The target is a HEAT repeat domain-containing protein from a Calditrichota bacterium.

Target sequence: MKIFSDDSAKAKIEDIHINVETLVLDLSSEDSDIREKARHTLSRMGKGAIPELRNYIHSEHHIQRWEVAKTLGEIGSPAVIPLLMEILEDPFSSIRWLAAEGLVRVGTPAIRPILEALIENPDSVLLRNGAHHVFKELVKNEQAARLQPLLTALDAPGPAAQVPVLADTLLRTVYAG

Starting minibinder: FLEELDPNYTYSKDEAEDYYRHFLYLLGGKEVDEEKAKKFLEKVKKKGKTSFEDLVDFLKSIV

In silico complex, binder last:
Amino acid sequence: MKIFSDDSAKAKIEDIHINVETLVLDLSSEDSDIREKARHTLSRMGKGAIPELRNYIHSEHHIQRWEVAKTLGEIGSPAVIPLLMEILEDPFSSIRWLAAEGLVRVGTPAIRPILEALIENPDSVLLRNGAHHVFKELVKNEQAARLQPLLTALDAPGPAAQVPVLADTLLRTVYAG
Amino acid sequence: FLEELDPNYTYSKDEAEDYYRHFLYLLGGKEVDEEKAKKFLEKVKKKGKTSFEDLVDFLKSIV
């Protein structure tokens, strides 16, 4: 007799049919139940989901981009940082906001990449807005209090020419890697 | 912002909550009707989802 029940074999077949590609496609569904179930599954997969999520950060379907950003933030690994940094320049403010929230959730490991980006792209308004959002939340943690002068410069109206200078100083001193 | 919502889609409680939190961020700390927000999000949780129209109406109603 097979000691394996038909339910056990069916469960394995269903697991084999579940794949990351199908889950990320489900993130574009008009039905929020389908999207949320897929997002939950992708988030529990963690870093294993990242390569497929990357393929859709520029999807024509804005709800899919929203769900990809949300999922990357829920994964919360430092490995999501490069993708969340790209998403900070999404055309939709709600999606940019999710990317910033995801970087906040990653925490201290996001600081150096953001400082480097501010130096490399000093004229990007969307990048400065994302950095402002993230650093404003991180300075509430005393470990990131050294970001306060940069945060003040980011708060200033108009172009803040001191932003890349302050970012370079912090990168060379406080957050030397 | 509201243009980013699509009338063909339904929204879960988690999605509605994040659109609400983003809306608060855009408001820059201005006060909103937090009790109405709590009530709406609990209603979405009980129903499982909300429509585009109800989500848009909710966001407009709390300022």

All structures and effects on binding described here come from computed models of the complex, and none has been measured.

## Trial 1: E4→D and R21→L

Binder E4 hydrogen bonds to the target's S93 and S94, while binder R21 lies against target W97 and forms a salt bridge with E101. With both mutated, the design ranks lower, so the starting sequence remains the working design. D4 still reaches S94 but loses S93, and L21 keeps the tryptophan contact without the charge pair. A shorter reach and a missing positive charge could each contribute.

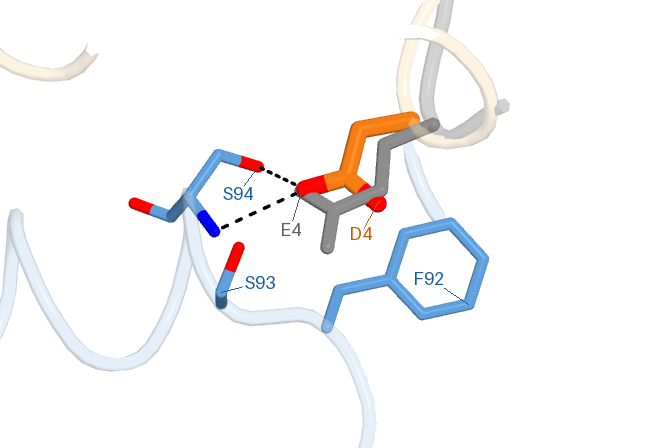
E4→D near target F92, S93 and S94, with the old side chain gray, the new one orange and target residues blue. In every panel, a dashed line is a polar contact in that particular model; some don't hold up in repeat predictions, and the text doesn't count them.

## Trial 2: E4→Q, S12→Y and K49→R

Besides the serine-binding E4, this trial changes binder S12, which only grazes the target, and K49, which pairs with target D31 and D33. The modelled interface deteriorates sharply. Q4 keeps its hydrogen bonds and Y12 adds bonds to target R39 and E67, but R49 loses D31 and binder T10 lets go of target E30. The bulky tyrosine may disturb its loop, or position 4 may need its charge.

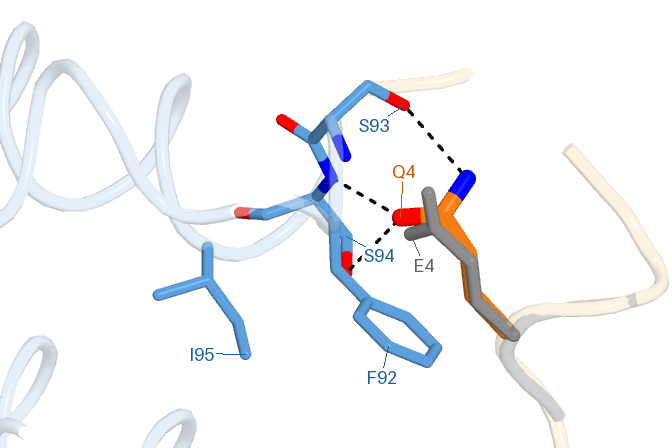
E4→Q beside target F92, S93, S94 and I95.

## Trial 3: F1→L, Y19→F and K49→R

Binder F1 rests on target S94, Y19 touches S94 and hydrogen bonds to W66, and K49 bridges D31 and D33. The variant is predicted to bind more weakly. R49 holds both aspartates this time, but L1 hardly reaches S94, and F19, lacking a hydroxyl, cannot make the bond to W66. Binder H22 also loses its bond to the S93 backbone. The missing hydroxyl is a plausible cause, though it is not tested alone.

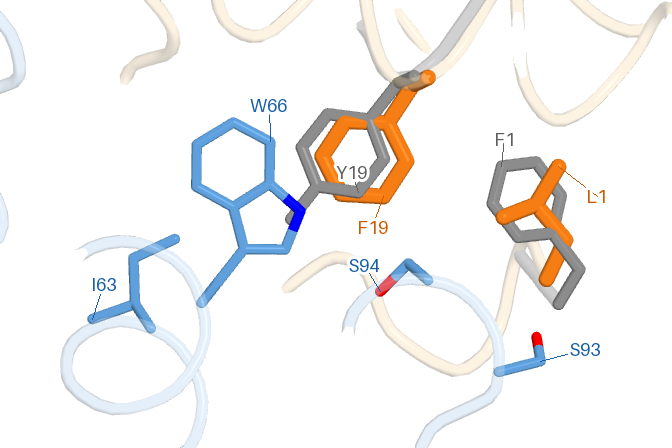
Y19→F and F1→L with target I63, W66, S93 and S94.

## Trial 4: E4→I, S12→N and R21→G

In the working design, E4 bonds to target S93 and S94, S12 sits at the edge of the interface, and R21 engages target W97 and E101. This combination ranks far lower, and the model cannot place the binder reliably. Isoleucine has no side-chain hydrogen bonding groups, while glycine removes the arginine's contacts and tends to destabilize a helix, so either could be responsible.

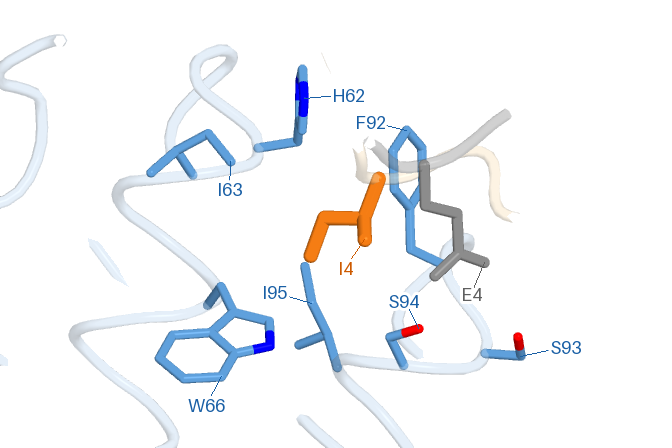
E4→I among target H62, I63, W66 and F92 through I95.

## Trial 5: E4→V and H22→K

Binder E4 and H22 both contact target S93 and S94, and the histidine also lies against W97. Replacing them is predicted to be very damaging, leaving no trustworthy binding arrangement. Valine cannot reproduce the glutamate's side-chain bonds, and lysine offers a flexible chain where there was a flat ring. The serine patch probably suffers from both changes.

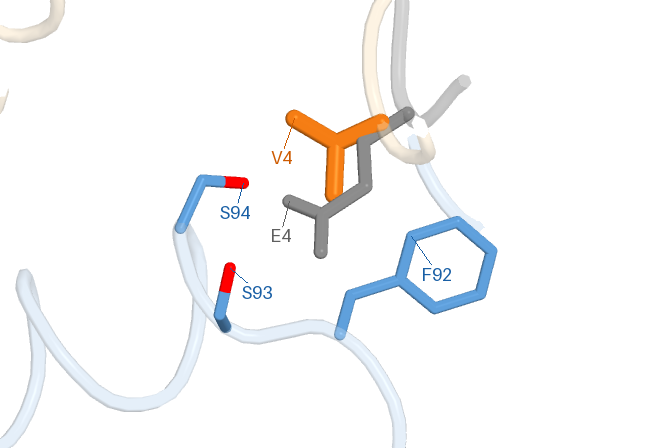
E4→V next to target F92, S93 and S94.

## Trial 6: R21→M, Y25→H and G48→E

Binder R21 and Y25 share target W97, with R21 also reaching E101 and Y25 touching H133. Binder G48 just brushes target D33. The design ranks much lower, and its position on the target becomes uncertain. Chemistry suggests several liabilities: methionine cannot form the salt bridge, histidine offers a smaller ring, and glutamate brings negative charge toward an aspartate.

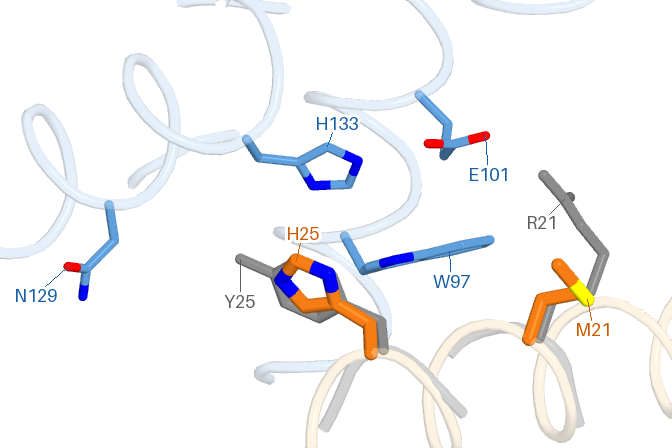
Y25→H and R21→M with target W97, E101, N129 and H133.

## Trial 7: R21→E and K49→Q

Both original binder residues pair with acids on the target, R21 with E101 and K49 with D31 and D33. The variant is predicted to bind far more weakly. E21 still touches W97 and Q49 hydrogen bonds to D31, S32 and D33, but the salt bridges at both positions are gone, as is the bond from binder Y19 to target W66. These acidic patches appear to prefer positive partners.

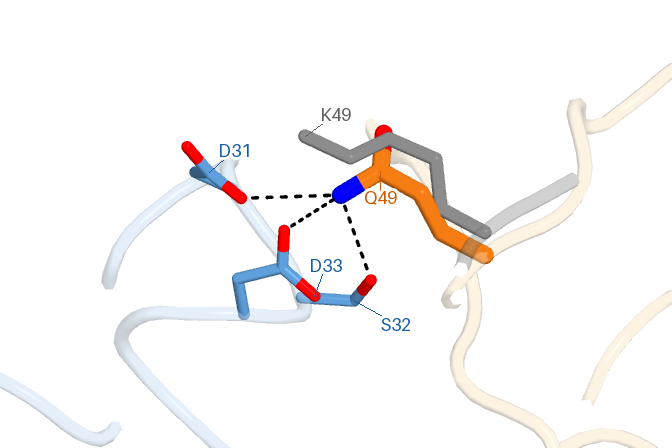
K49→Q facing target D31, S32 and D33.

## Trial 8: T10→S and D18→A

Binder T10 hydrogen bonds to target E30, S32 and R35. Binder D18 lies against target W66 and W97 and forms a salt bridge with K70. The modelled interface improves, and this becomes the working design.

S10 keeps bonds to S32 and R35 but loses E30, A18 touches only W66, and binder S12 settles against target E36. Since contacts are mostly lost, they do not explain the gain. Alanine may help by stabilizing the helix and sparing a carboxylate the cost of shedding water beside the tryptophans, but the two mutations cannot be separated.

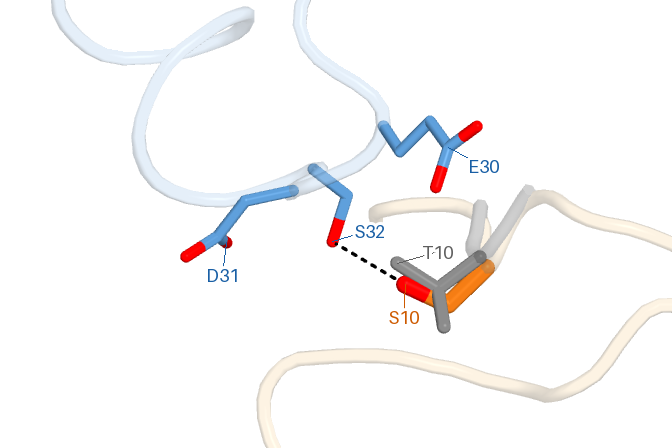
T10→S alongside target E30, D31 and S32.

## Trial 9: S10→A and E15→S

Binder S10 hydrogen bonds to target S32. Binder E15 forms a salt bridge with target R35 and touches W66, although it also sits near the like-charged E67. The new pair ranks far lower. A10 retains only its backbone bond to R35, and S15 retains only the W66 contact. Any relief from repulsion by E67 seems too small to pay for the lost polar interactions.

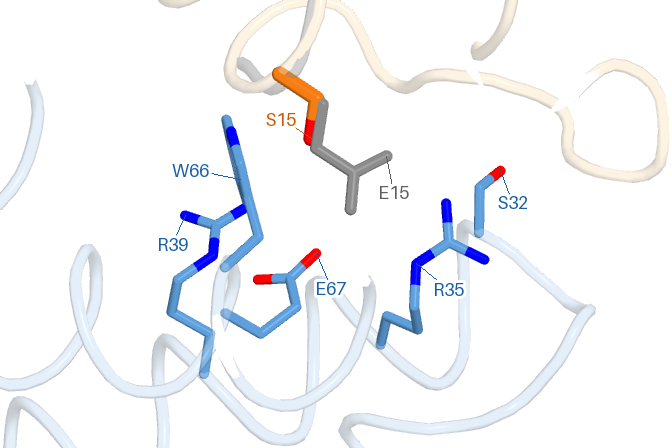
E15→S with target S32, R35, R39, W66 and E67.

## Trial 10: Y9→N, D14→R and E15→K

Binder Y9 lies against target E30 and I63, while D14 and E15 now pair with target R39 and R35, respectively. Each acid also has a target glutamate nearby, E36 or E67. The changes are predicted to be severely damaging, with no dependable placement of the binder. Reversing both charges would set positive groups against the arginines, which probably outweighs any attraction to the glutamates. Losing the tyrosine ring may add to the cost.

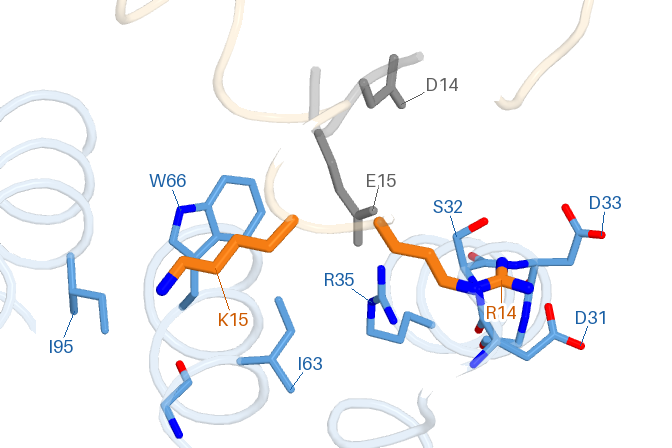
D14→R and E15→K laid onto the earlier design's pose, with target D31 through R35, H62, I63, W66 and I95.

## Trial 11: D6→V, E15→K and Y25→F

Binder D6 makes only glancing contact with target H62, E15 pairs with R35, and Y25 rests against W97 and H133. Again the modelled interface deteriorates greatly, and the docking is unreliable. Phenylalanine preserves the ring at position 25 and D6 has little contact to lose, so suspicion falls on the charge reversal at 15, this time with D14 intact.

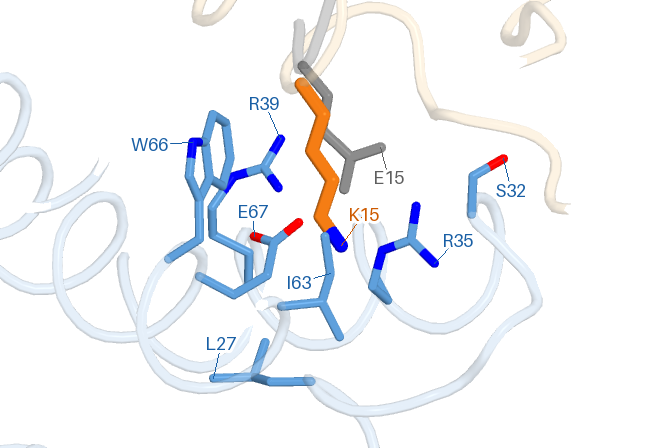
E15→K laid onto the earlier design's pose, near target R35, R39, W66 and E67.

## Trial 12: D14→Y and Y19→E

Binder D14 forms a salt bridge with target R39, and Y19 contacts target W66 and S94. The variant ranks far below the working design and yields no convincing complex. A likely reading is that both sites get unsuitable chemistry, since the arginine loses its acidic partner and the tryptophan has a charge in place of an aromatic neighbor.

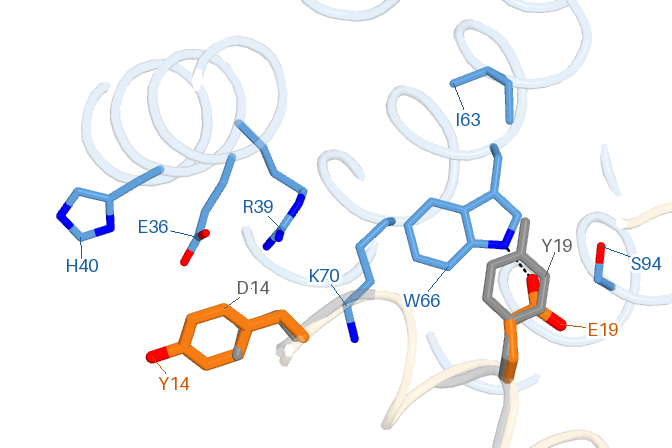
D14→Y and Y19→E with target E36, R39, H40, I63, W66, K70 and S94.

## Trial 13: Y9→K, R21→Y and H22→N

Binder Y9 covers target E30 and I63, R21 meets W97 and E101, and H22 lies across S93, S94 and W97. Predicted binding is much weaker. K9 keeps I63 but ends up beside the positive R35, Y21 cannot form the E101 salt bridge, and N22 touches only W97. Charge repulsion and poorer coverage of the serines may both be involved.

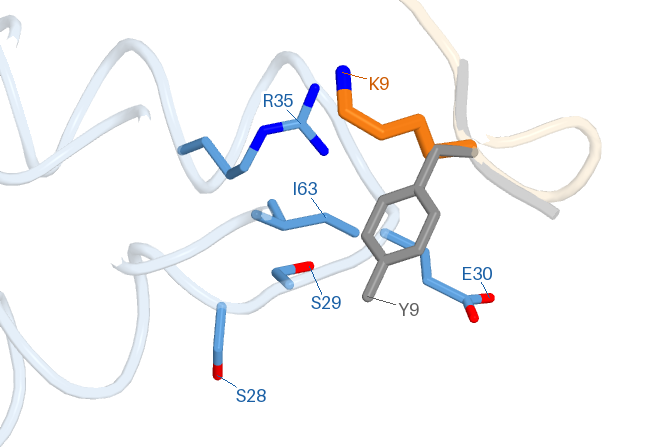
Y9→K with target S28, S29, E30, R35 and I63.

## Trial 14: F1→M, K13→Y and H22→F

Binder F1 now only skims target S93 and S94, K13 has no consistent target contact, and H22 sits against both serines and W97. This design ranks higher, and all three mutations are carried forward.

F22 covers the same residues as histidine, while neither M1 nor Y13 holds a contact. Binder S10 gains a bond to the target's S32 backbone, and E4 loses one to the S93 side chain. A more hydrophobic ring may suit W97, but indirect effects of the other mutations are also possible.

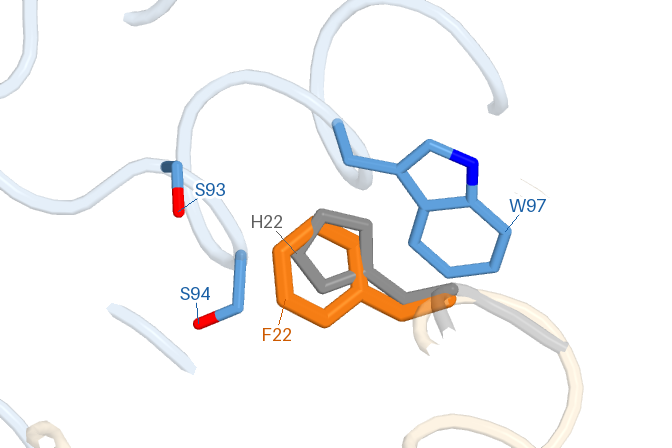
H22→F against target S93, S94 and W97.

## Trial 15: E15→K and R21→K

Binder E15 pairs with both target R35 and R39 in this working design, and R21 pairs with E101. The double lysine variant is predicted to bind far more weakly. The binder shifts, with K15 close to the like-charged R35, which supports the repulsion suspected earlier. K21 touches W97 but misses E101, so positive charge alone may not replace arginine's reach and shape.

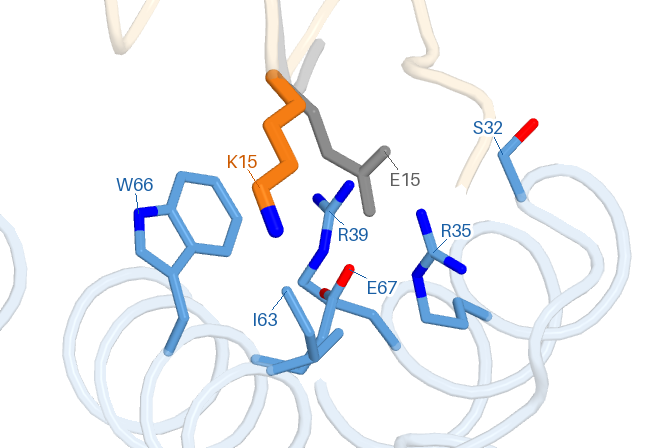
E15→K among target S32, R35, R39, I63, W66 and E67.

## Trial 16: A18→Y and F22→Y

Binder A18 touches target W66, and F22 lies across S93, S94 and W97. With tyrosine at both positions, the design ranks much lower. Y18 spreads across W66, S94, W97 and L98, and both new residues form hydrogen bonds. However, binder Y19 loses its packing against target W66, and binder D14 loses a bond to target H40. The added bulk probably crowds the helix out of its fit despite the new contacts.

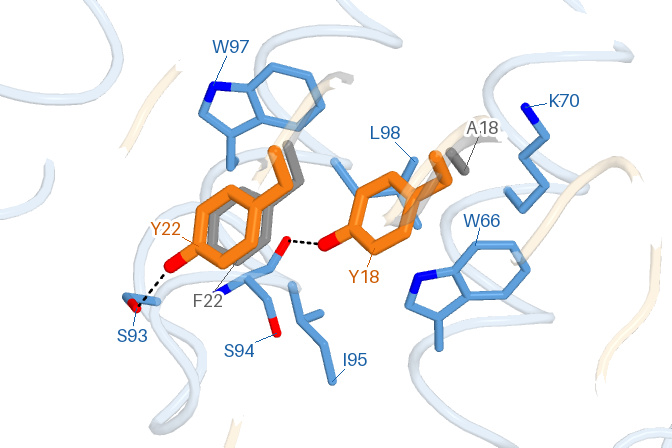
A18→Y and F22→Y with target W66, K70, S93, S94, I95, W97 and L98.

## Trial 17: S10→D, E17→K and F22→H

Binder S10 bonds to target S32 and R35, E17 makes no lasting contact, and F22 covers S93, S94 and W97. The set is predicted to be advantageous and becomes the working design.

D10 keeps the serine's bonds despite lying near target D31, and K17 stays clear of the target. The restored H22 bonds to the S93 backbone, while binder E4 regains the S93 side chain and K49 regains D31. These recovered interactions may explain the gain, though no mutation can be credited alone. Phenylalanine at 22 is evidently not essential.

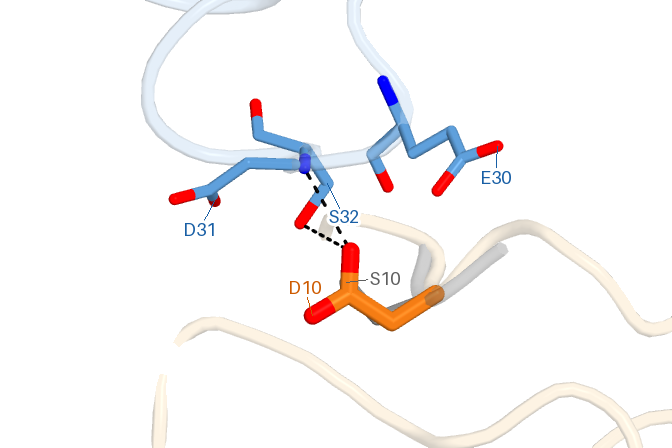
S10→D beside target E30, D31 and S32.

## Trial 18: N8→L and E15→R

Binder N8 lightly touches target E30, and E15 holds its salt bridge with R35. The modelled interface deteriorates badly, and the binder has no well-defined placement. Like lysine, arginine at 15 would face the target's own arginines, making repulsion the likelier cause, although L8 may contribute.

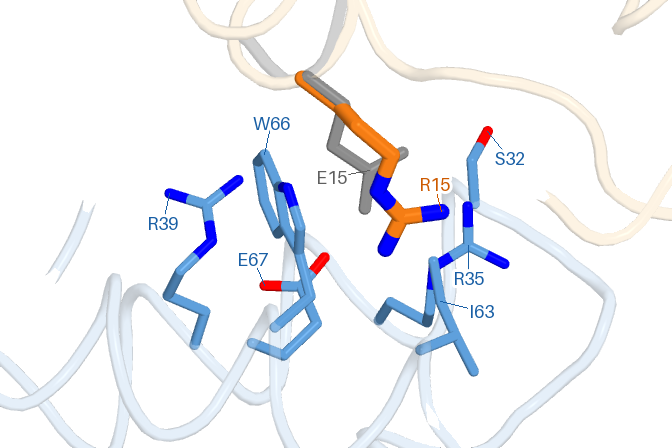
E15→R laid onto the earlier design's pose, with target S32, R35, R39, I63, W66 and E67.

## What the target wants

The best design comes from trial 17 and ranks far above the start, with a confidently predicted interface. It carries F1→M, T10→D, K13→Y, E17→K and D18→A.

Final sequence: MLEELDPNYDYSYDEAKAYYRHFLYLLGGKEVDEEKAKKFLEKVKKKGKTSFEDLVDFLKSIV

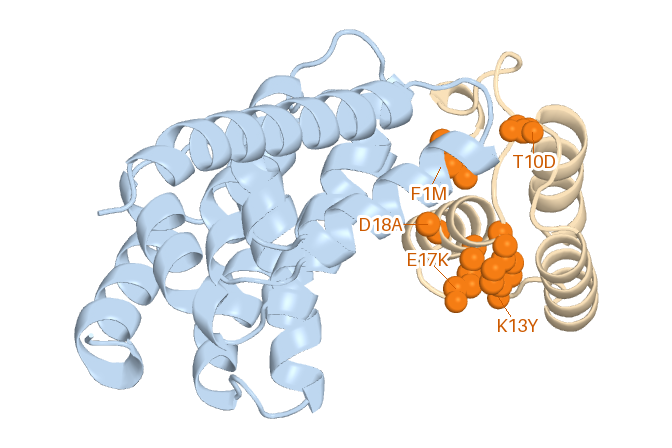
The final complex, with the target pale blue, the binder pale orange and side chains that differ from the start as orange spheres.

Because every trial combines mutations, the preferences at single positions are inferences. The predictions favor complementary charges: binder D14 and E15 facing target R39 and R35, binder R21 facing E101, and binder K49 facing D31 and D33. Every variant that replaces E15 or R21 ranks lower.

Around target W66 and W97, the models favor a small residue at binder position 18, tyrosines at 19 and 25, and histidine or phenylalanine at 22. In the binder's N-terminal loop, they favor E4 for bonding to target S93 and S94, Y9 against I63, and a small polar residue at 10 that can bond to S32.

The changes to avoid, according to these predictions, are positive charge at binder positions 9 and 15, hydrophobic replacements for E4, loss of the salt bridges at 21 and 49, and bulky rings at 12 or 18, even when they add contacts.